The target is ureidoglycolate hydrolase from Helotiales: MPVTIKANIKEKIIHTKLLNQDDFATFGTVIQNPAPAVIPSSTIKTLPPNAVQANQGTALKYLDVTHMKDYYGSAPSQRVANAVMNMFVCAPRSLLPSHDSNIGGLFPVTILERHPFTTQTFIPLGISPSEQEDVCYLVVVAPSLTPSSVDETLPVPVLSPQTSTSDDNVDNLPGRGLPDLNRIQAFLANGSQAVTYGAGTWHAPMVVVGKKPIDFVVVQFANGVGIEDCQEAELETTDKDICMAVPKFSRNATWKL

The starting minibinder is: GLEQFRRFYRWARRLFKAARRELERARRKGRASPKAEELYRELERLLSELKRLLDEGDDSPEVLRKIRELRDKITDILDELFTKYFPYRF

The two are predicted to dock like this:
């Protein structure tokens, strides 16, 4: 059963940051070419970090840029999950005007969702290098609250104690709790960046900002049991919606790639 | 082991109580679906049979097969109720 959350938070305006791995680490991974100026060659003297040469030196392979995880083994139904890919064609969204001269526009967030038993990766396609300054998307995430009586019906993974043999294991899942609206974060991503949401990460639906749609390849596991595949929380507000503040696009400002 | 199925039963029971509340709400509004009422009654029967088998504690392969069949039927009913008749947003 979906739950309605009363959005009684102090900050109704959430400022965006440029998407980066350090600030996103608790929610998932940011996928991008770590060295876009490096052209693959058999004559490279020093390889970039985490890179290996491939195809007789005509390619660089960057290892472990993300990991797909399937937690459906602990789902109540025990239905078999499969890896699936969907094409998500996202239309650009209109922004609300702001009275603050430092804000380019506002996007209201009224729903958050999570996929408790799977990671979910969004990979933008068809964005040329010349377009990356004009086409971007919002990544909106929240941590989970501690469990309470209102989340008792929401299934989440149960991890085995025997799987905690390494400190680099990131299976510290957010748990059963509803989204913590006091810790919502918003990121602005460009077309050179993809994202993986960790399993159970509360997030808004993808929001495309700019003049044209973005086509996303979406990779996840699914077992076809809708009540296990996706959980939703509606945000109830009394006066104004919680809005993500999108910065102004300035001719004198550069987008960081 | 039977413990995974007892966890399933406890979880399914919570959703069964939530479904009862949604049906009572729909009845009061004059919007009760005959199909949702039918699914709810079948869910009650299947949960009662599952509880009986779990309480008996027989973990033979034949009984475990029956328990898995009940789990699958209960799952399909809960999924239909909360995707088609009661709001479970996804």
């Amino acid at each position: 059963m979906p739950v309605t959350i009363k959005a009684n938070i102090k900050e109704k305006i959430i400022h965006t940051k440029l998407l980066n791995q350090d600030d996103f680490a608790t929610f998932g991974t940011v996928i991008q070419n770590p060295a876009p100026a490096v052209i693959p060659s058999s004559t490279i003297k020093t390889l970039p970090p985490n890179a290996v040469q491939a195809n007789q030196g005509t390619a660089l392979k960057y290892l472990d840029v993300t990991h797909m995880k399937d937690y459906y083994g602990s789902a109540p139904s025990q239905r078999v999950a499969n890896a699936v890919m969907n094409m998500f064609v996202c239309a650009p969204r209109s922004l609300l005007p702001s009275h603050d001269s430092n804000i380019g526009g506002l996007f209201p967030v009224t729903i958050l969702e999570r996929h408790p038993f799977t990671t979910q990766t969004f990979i933008p396609l068809g964005i040329s290098p010349s377009e990356q300054e004009d086409v971007c998307y919002l990544v909106v995430v929240a941590p989970s609250l501690t469990p309470s009586s209102v989340d008792e019906t929401l299934p989440v993974p149960v991890l085995s104690p025997q799987t905690s043999t390494s400190d680099d294991n990131v299976d510290n899942l957010p748990g059963r709790g509803l989204p913590d609206l006091n810790r919502i974060q918003a990121f602005l991503a460009n077309g050179s960046q993809a994202v993986t949401y960790g399993a159970g990460t509360w997030h808004a639906p993808m929001v495309v900002v700019g003049k044209k749609p973005i086509d996303f390849v979406v990779v996840q596991f699914a077992n076809g049991v809708g009540i296990e595949d996706c959980q939703e929380a509606e945000l109830e507000t009394t006066d104004k919606d919680i809005c993500m503040a999108v910065p102004k696009f300035s001719r004198n400002a550069t987008w960081k790639l | 082991g039977l413990e995974q199925f007892r966890r399933f039963y406890r979880w399914a029971r919570r959703l069964f109580k939530a479904a009862r509340r949604e049906l009572e709400r729909a009845r009061r509004k004059g919007r009760a679906s005959p199909k949702a009422e039918e699914l709810y009654r079948e869910l009650e029967r299947l949960l009662s049979e599952l509880k009986r088998l779990l309480d008996e504690g027989d973990d033979s392969p034949e009984v475990l097969r029956k328990i898995r069949e009940l789990r699958d039927k209960i799952t399909d009913i809960l999924d239909e109720l909360f995707t088609k008749y009661f709001p479970y947003r996804f």

All structures and effects on binding described here are computed predictions, not laboratory measurements.

Problem: Binder L15 rests against target T153, and binder A18 grazes target M1. If L15M and A18K, both in helix 1, are the only changes, does predicted binding remain the same?

Solution: Yes, roughly, so the starting design remains the reference, the best so far. M15 keeps the contact with target T153, which K18 only brushes. Methionine seems to do much the same job as leucine.

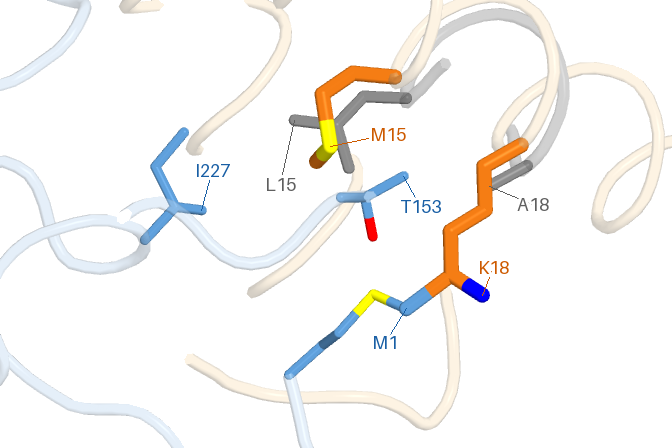
L15M and A18K near target M1, T153 and I227, with old side chains gray, new ones orange and target residues blue. These views use one predicted model apiece and draw its polar contacts as dashes; the description keeps to bonds found in a majority of the models.

Problem: Binder F8 touches target P76, R71 hydrogen-bonds to target S77, D79 to the backbone of target G226 and I227, and R89 pairs with target E234. Do F8Y, R71Q, D79Q and R89T loosen the predicted hold?

Solution: Yes, greatly. Q79 loses the bond to target I227, and T89 loses the salt bridge. Removing these charges may contribute, though no swap is tested alone.

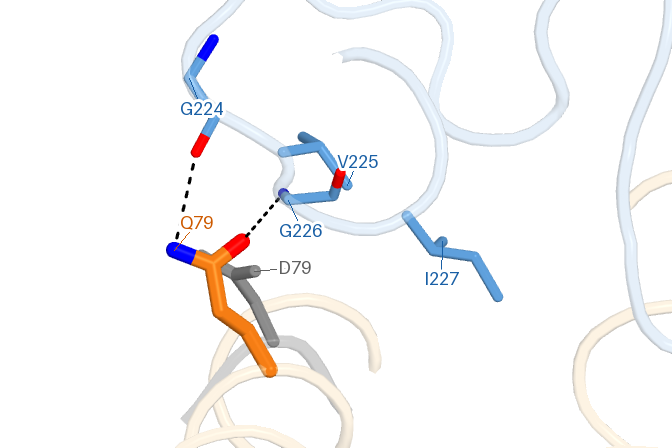
D79Q beside target V225, G226 and I227.

Problem: In helix 3, binder D72 and D76 both engage target R79. Where does a mutant combining D72E and D76F with F8Y and D79S stand against the reference?

Solution: Far behind in predicted binding, with no reliable bound arrangement. Phenylalanine cannot replace the salt bridge to target R79, and serine may be too short to bridge target G226 and I227.

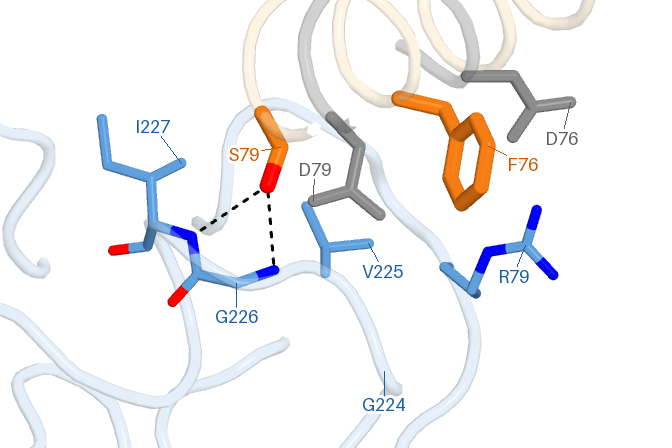
D79S and D76F with target R79, G226 and I227.

Problem: Y88, in the binder's tail, lies against target M1 and I227. After Y88R and L15M, does predicted binding go down?

Solution: No, it goes up, and this mutant becomes the reference. M15 still meets target T153, while R88 merely skims target P2. These contacts do not explain the gain.

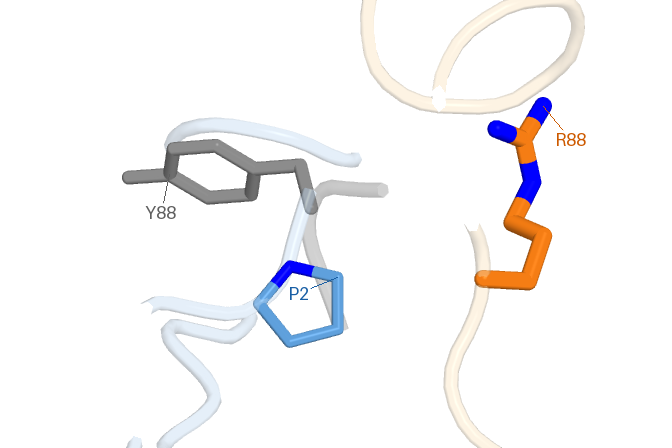
Y88R near target P2, with the old binder overlaid on the new pose.

Problem: Binder R14 and R71 hydrogen-bond to the backbone of target E152 and S77, respectively. Is the binder predicted to be worse after R14Y and R71F?

Solution: Yes, much worse. The rings settle against target T153 and P76, but both bonds disappear, as does the one from binder W11 to target T153. Aromatic packing seems a poor exchange for these polar links.

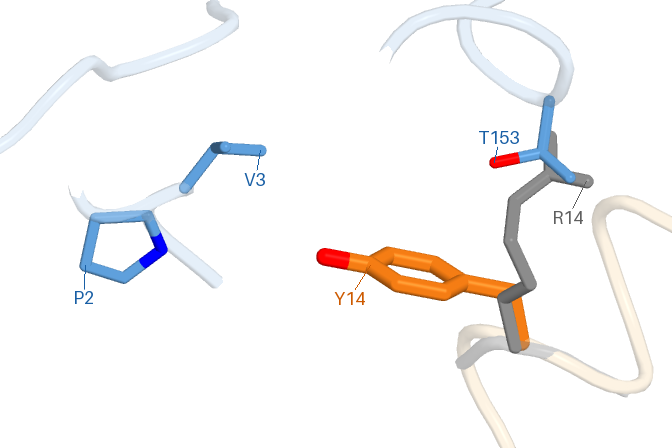
R14Y with target P2, V3 and T153, the old binder overlaid on the new pose.

Problem: Binder F82 leans on target M1, while P87 and R89 now just brush the target's N-terminus. With F8Y, F82N, P87A and R89H, is predicted binding stronger or weaker?

Solution: Weaker. N82 gains a hydrogen bond to target M1, and H89 reaches target I111 and E232, so the new contacts offer no clear reason for the decline.

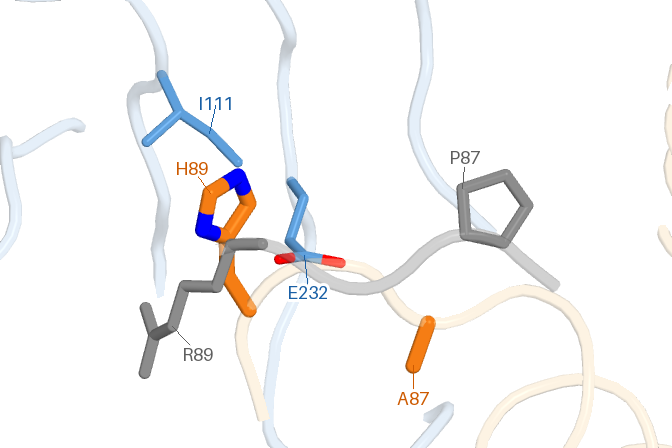
R89H and P87A near target I111 and E232, the old binder overlaid on the new pose.

Problem: Binder W11 lies against target P76 and I227 and hydrogen-bonds to the backbone of target T153; binder R89 grazes target P2. With only W11V and R89Y changed, is binding expected to stay the same?

Solution: No, it is predicted to fall sharply, and the binder's placement is uncertain. Valine lacks tryptophan's broad ring and its hydrogen-bond donor, a plausible cause, although R89Y may contribute.

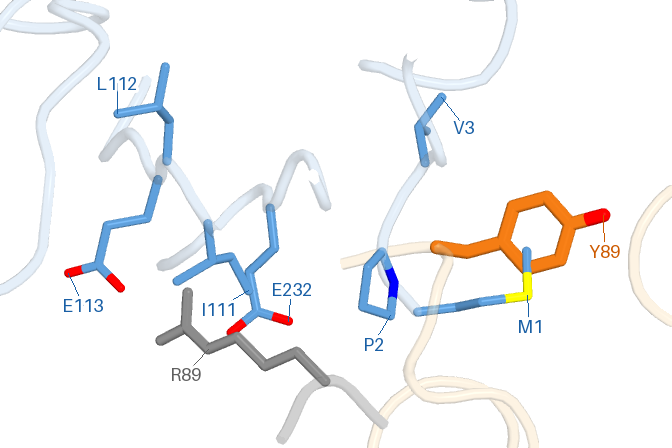
R89Y near target P2, I111 and E232, the mutant overlaid on the earlier pose.

Problem: Binder R14 and R71 still bond to target E152 and S77, and binder P87 and R89 make little contact. Do R14A, R71Q, P87R and R89K reduce the predicted hold?

Solution: No, it becomes firmer, and all four swaps enter the reference. Q71 hydrogen-bonds to target Q78 and the backbone of target P76. R87 forms a salt bridge with target E232, and binder D72 gains one with target R79. These links plausibly help together; R71Q also appeared in a much poorer mutant, so it is no guarantee.

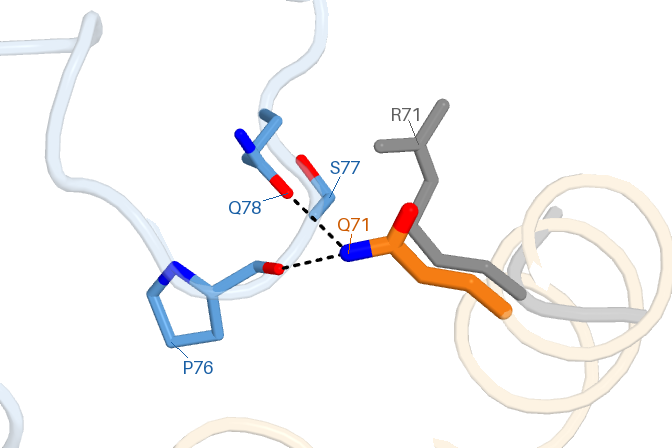
R71Q beside target P76, S77 and Q78.

Problem: Binder Q71 bonds to target P76 and Q78, and binder D79 to target G226 and I227. Where do Q71E and D79M place the mutant relative to the reference?

Solution: Far behind in the prediction, without a dependable pose. Methionine is a poor substitute for a carboxylate accepting backbone hydrogen bonds, and glutamate cannot donate one as glutamine does. Either could matter.

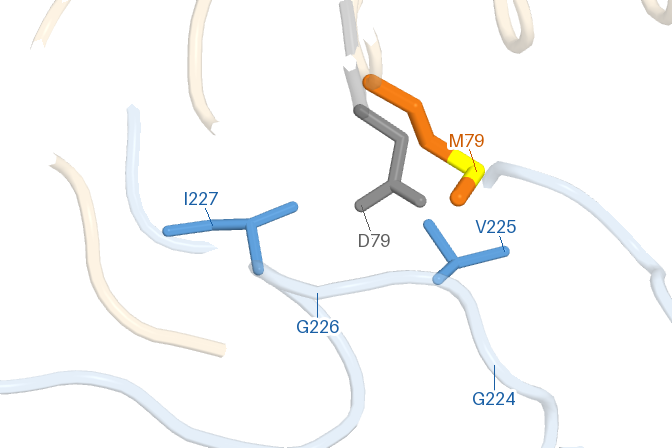
D79M beside target V225, G226 and I227.

Problem: Binder W11 covers target P76, T153, P155 and I227, A14 touches target E152, and R68 and T75 meet target S77. After W11L, A14R, R68Q and T75P, does predicted binding drop?

Solution: Yes, steeply, and no trustworthy complex emerges. Leucine probably fills less space than tryptophan, and proline may distort helix 3.

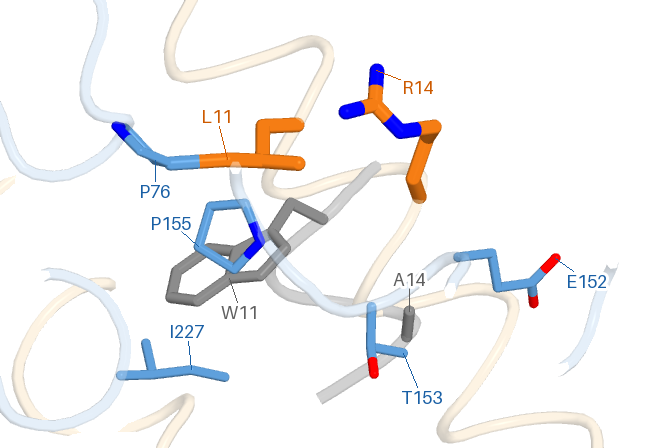
W11L and A14R with target P76, E152, T153, P155 and I227.

Problem: Binder M15 touches target T153, E22 meets target M1, T75 nestles among target S77, R79 and V225, and R88 now pairs with target E234. Do M15Q, E22K, T75I and R88K make a worse binder?

Solution: Yes, modelled binding is far worse. K88 keeps the salt bridge, but Q15 and K22 make only glancing contact, and I75 loses target R79. Several small packing losses may add up.

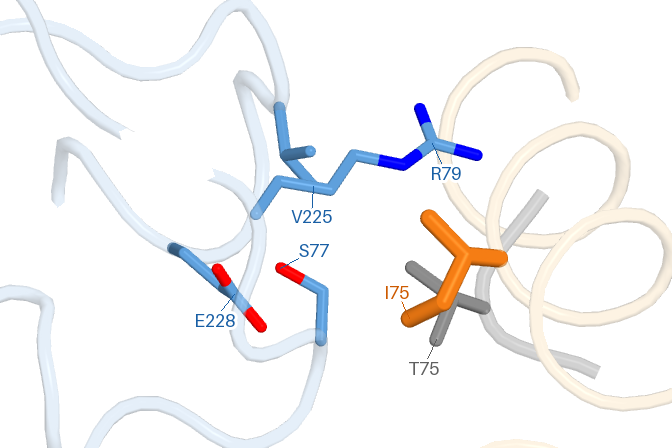
T75I among target S77, R79 and V225.

Problem: Binder F5 skims target Q78, E22 touches target M1, and T75 and D79 share target V225. Is predicted binding stronger or weaker with F5L, E22R, T75D and D79E?

Solution: Much weaker, with the pose unresolved. D75 may put charge into a snug site, and E79, though still acidic, may be too long for the backbone bonds.

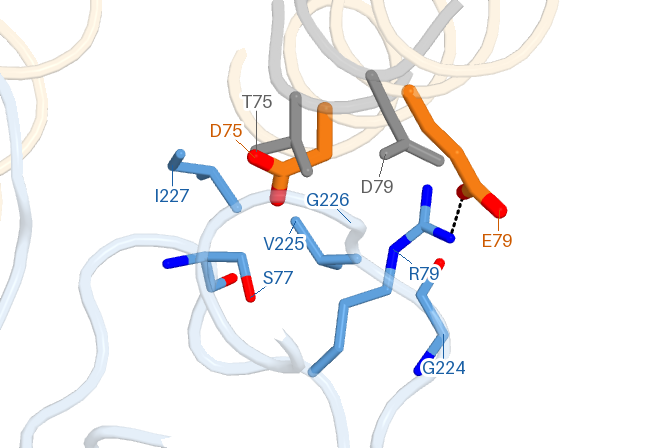
D79E and T75D with target S77, R79, V225, G226 and I227.

Problem: Binder L78 and F86 lightly touch target I227 and M1, respectively. If L78F and F86H are the only differences, does predicted binding hold steady?

Solution: No, it decreases. Neither new side chain keeps a stable target contact. The cost may be indirect, since binder W11 loses target P155 and binder R87 loses its salt bridge to target E232.

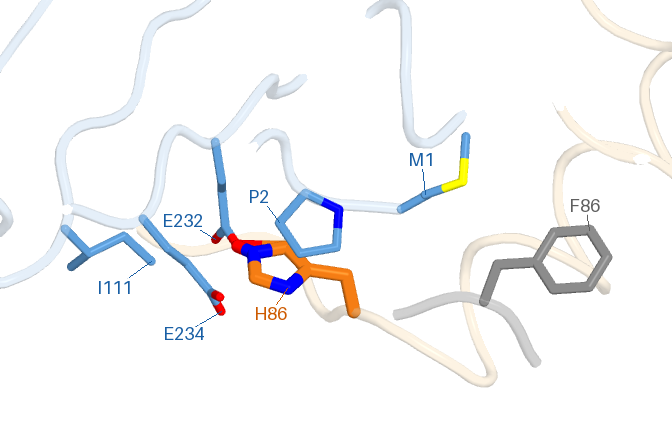
F86H near target M1, E232 and E234, the old binder overlaid on the new pose.

Problem: Binder F8, A14 and F82 touch target P76, E152 and M1, respectively, and binder D72 pairs with target R79. Do F8W, A14L, D72S and F82L weaken the modelled grip?

Solution: Yes, severely. S72 hydrogen-bonds to target R79 without the charge pairing, and L82 moves from target M1 to I227. Binder Q4 and Q71 also lose hydrogen bonds, so the cause is probably shared.

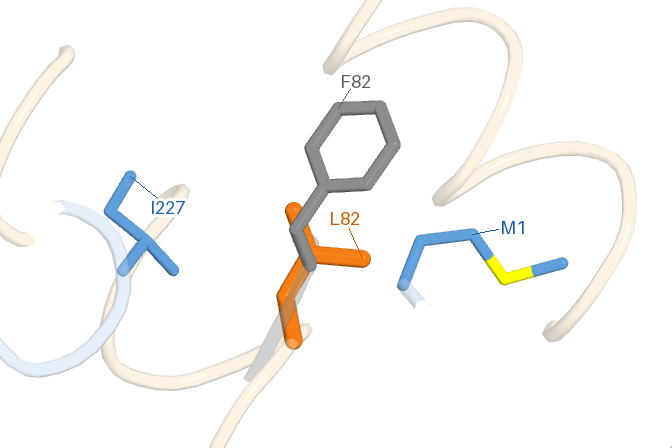
F82L with target M1 and I227.

Problem: Binder R7 and F86 graze target V158 and M1, while binder W11 and D79 both reach target I227. Where does the R7L, W11M, D79N and F86L mutant stand?

Solution: Far behind the reference in predicted binding. M11 retains target P76 and P155 but loses T153 and I227, and N79 bonds only to target G226. Both appear to be partial substitutes at best.

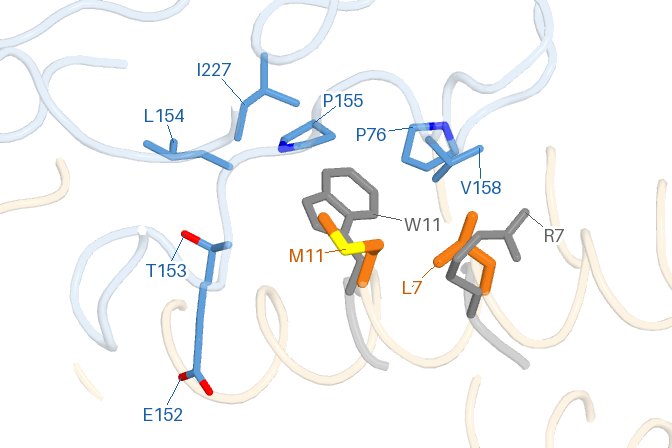
W11M and R7L with target P76, T153, P155, V158 and I227.

Problem: Binder F5 and L78 brush target Q78 and I227, W11 spans the patch around target P155, and R88 pairs with target E234. After F5M, W11I, L78W and R88L, does predicted binding go down?

Solution: Yes, a long way, and the pose shifts. L88 trades the salt bridge for packing and backbone bonds along the target's N-terminus, while I11 touches only target P76. The new contacts apparently cannot offset the losses.

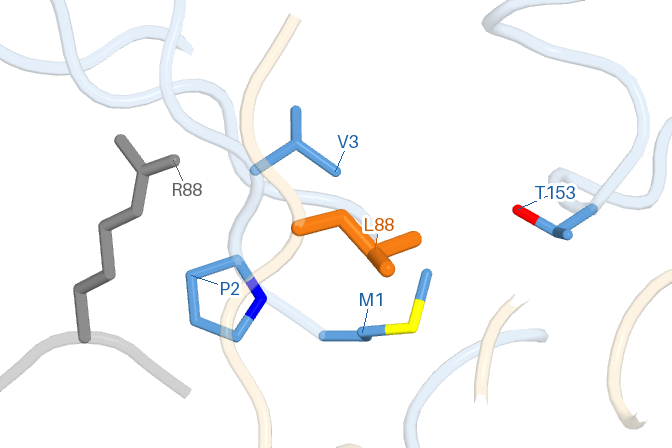
R88L near target M1, P2 and V3, the old binder overlaid on the new pose.

The best design carries R14A, L15M, R71Q, P87R, Y88R and R89K, has a confidently modelled interface, and is predicted to bind far better than the start: GLEQFRRFYRWARAMFKAARRELERARRKGRASPKAEELYRELERLLSELKRLLDEGDDSPEVLRKIRELQDKITDILDELFTKYFRRKF

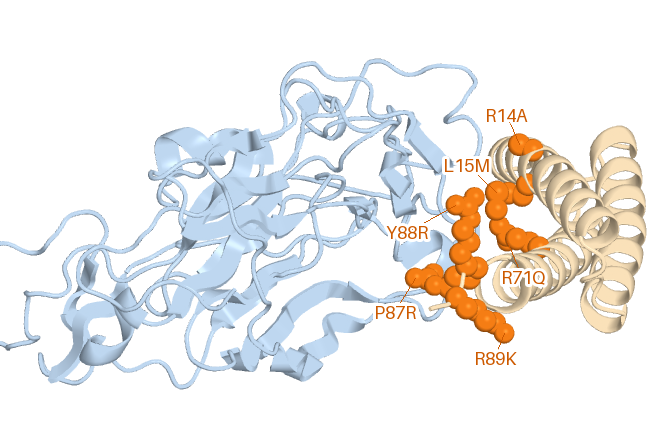
The final complex, with the target pale blue, the binder pale orange and side chains that differ from the start as orange spheres.

The predictions favor keeping two apparent binder anchors: W11, whose ring spans target P76, T153, P155 and I227, and D79, whose short acidic side chain bonds to the backbone of target G226 and I227. Every mutant replacing either fares far worse, although each also carries other swaps.

Around these, the favored binder has Q71 for hydrogen bonds to target P76 and Q78, a compact T75, acidic D72 and D76 facing target R79, and basic R87 and R88 facing target E232 and E234. Binder F8, M15 and F82 add nonpolar packing. The predictions discourage shrinking W11, neutralizing or lengthening D79, placing proline or charge at binder position 75, and trading polar links for bulk.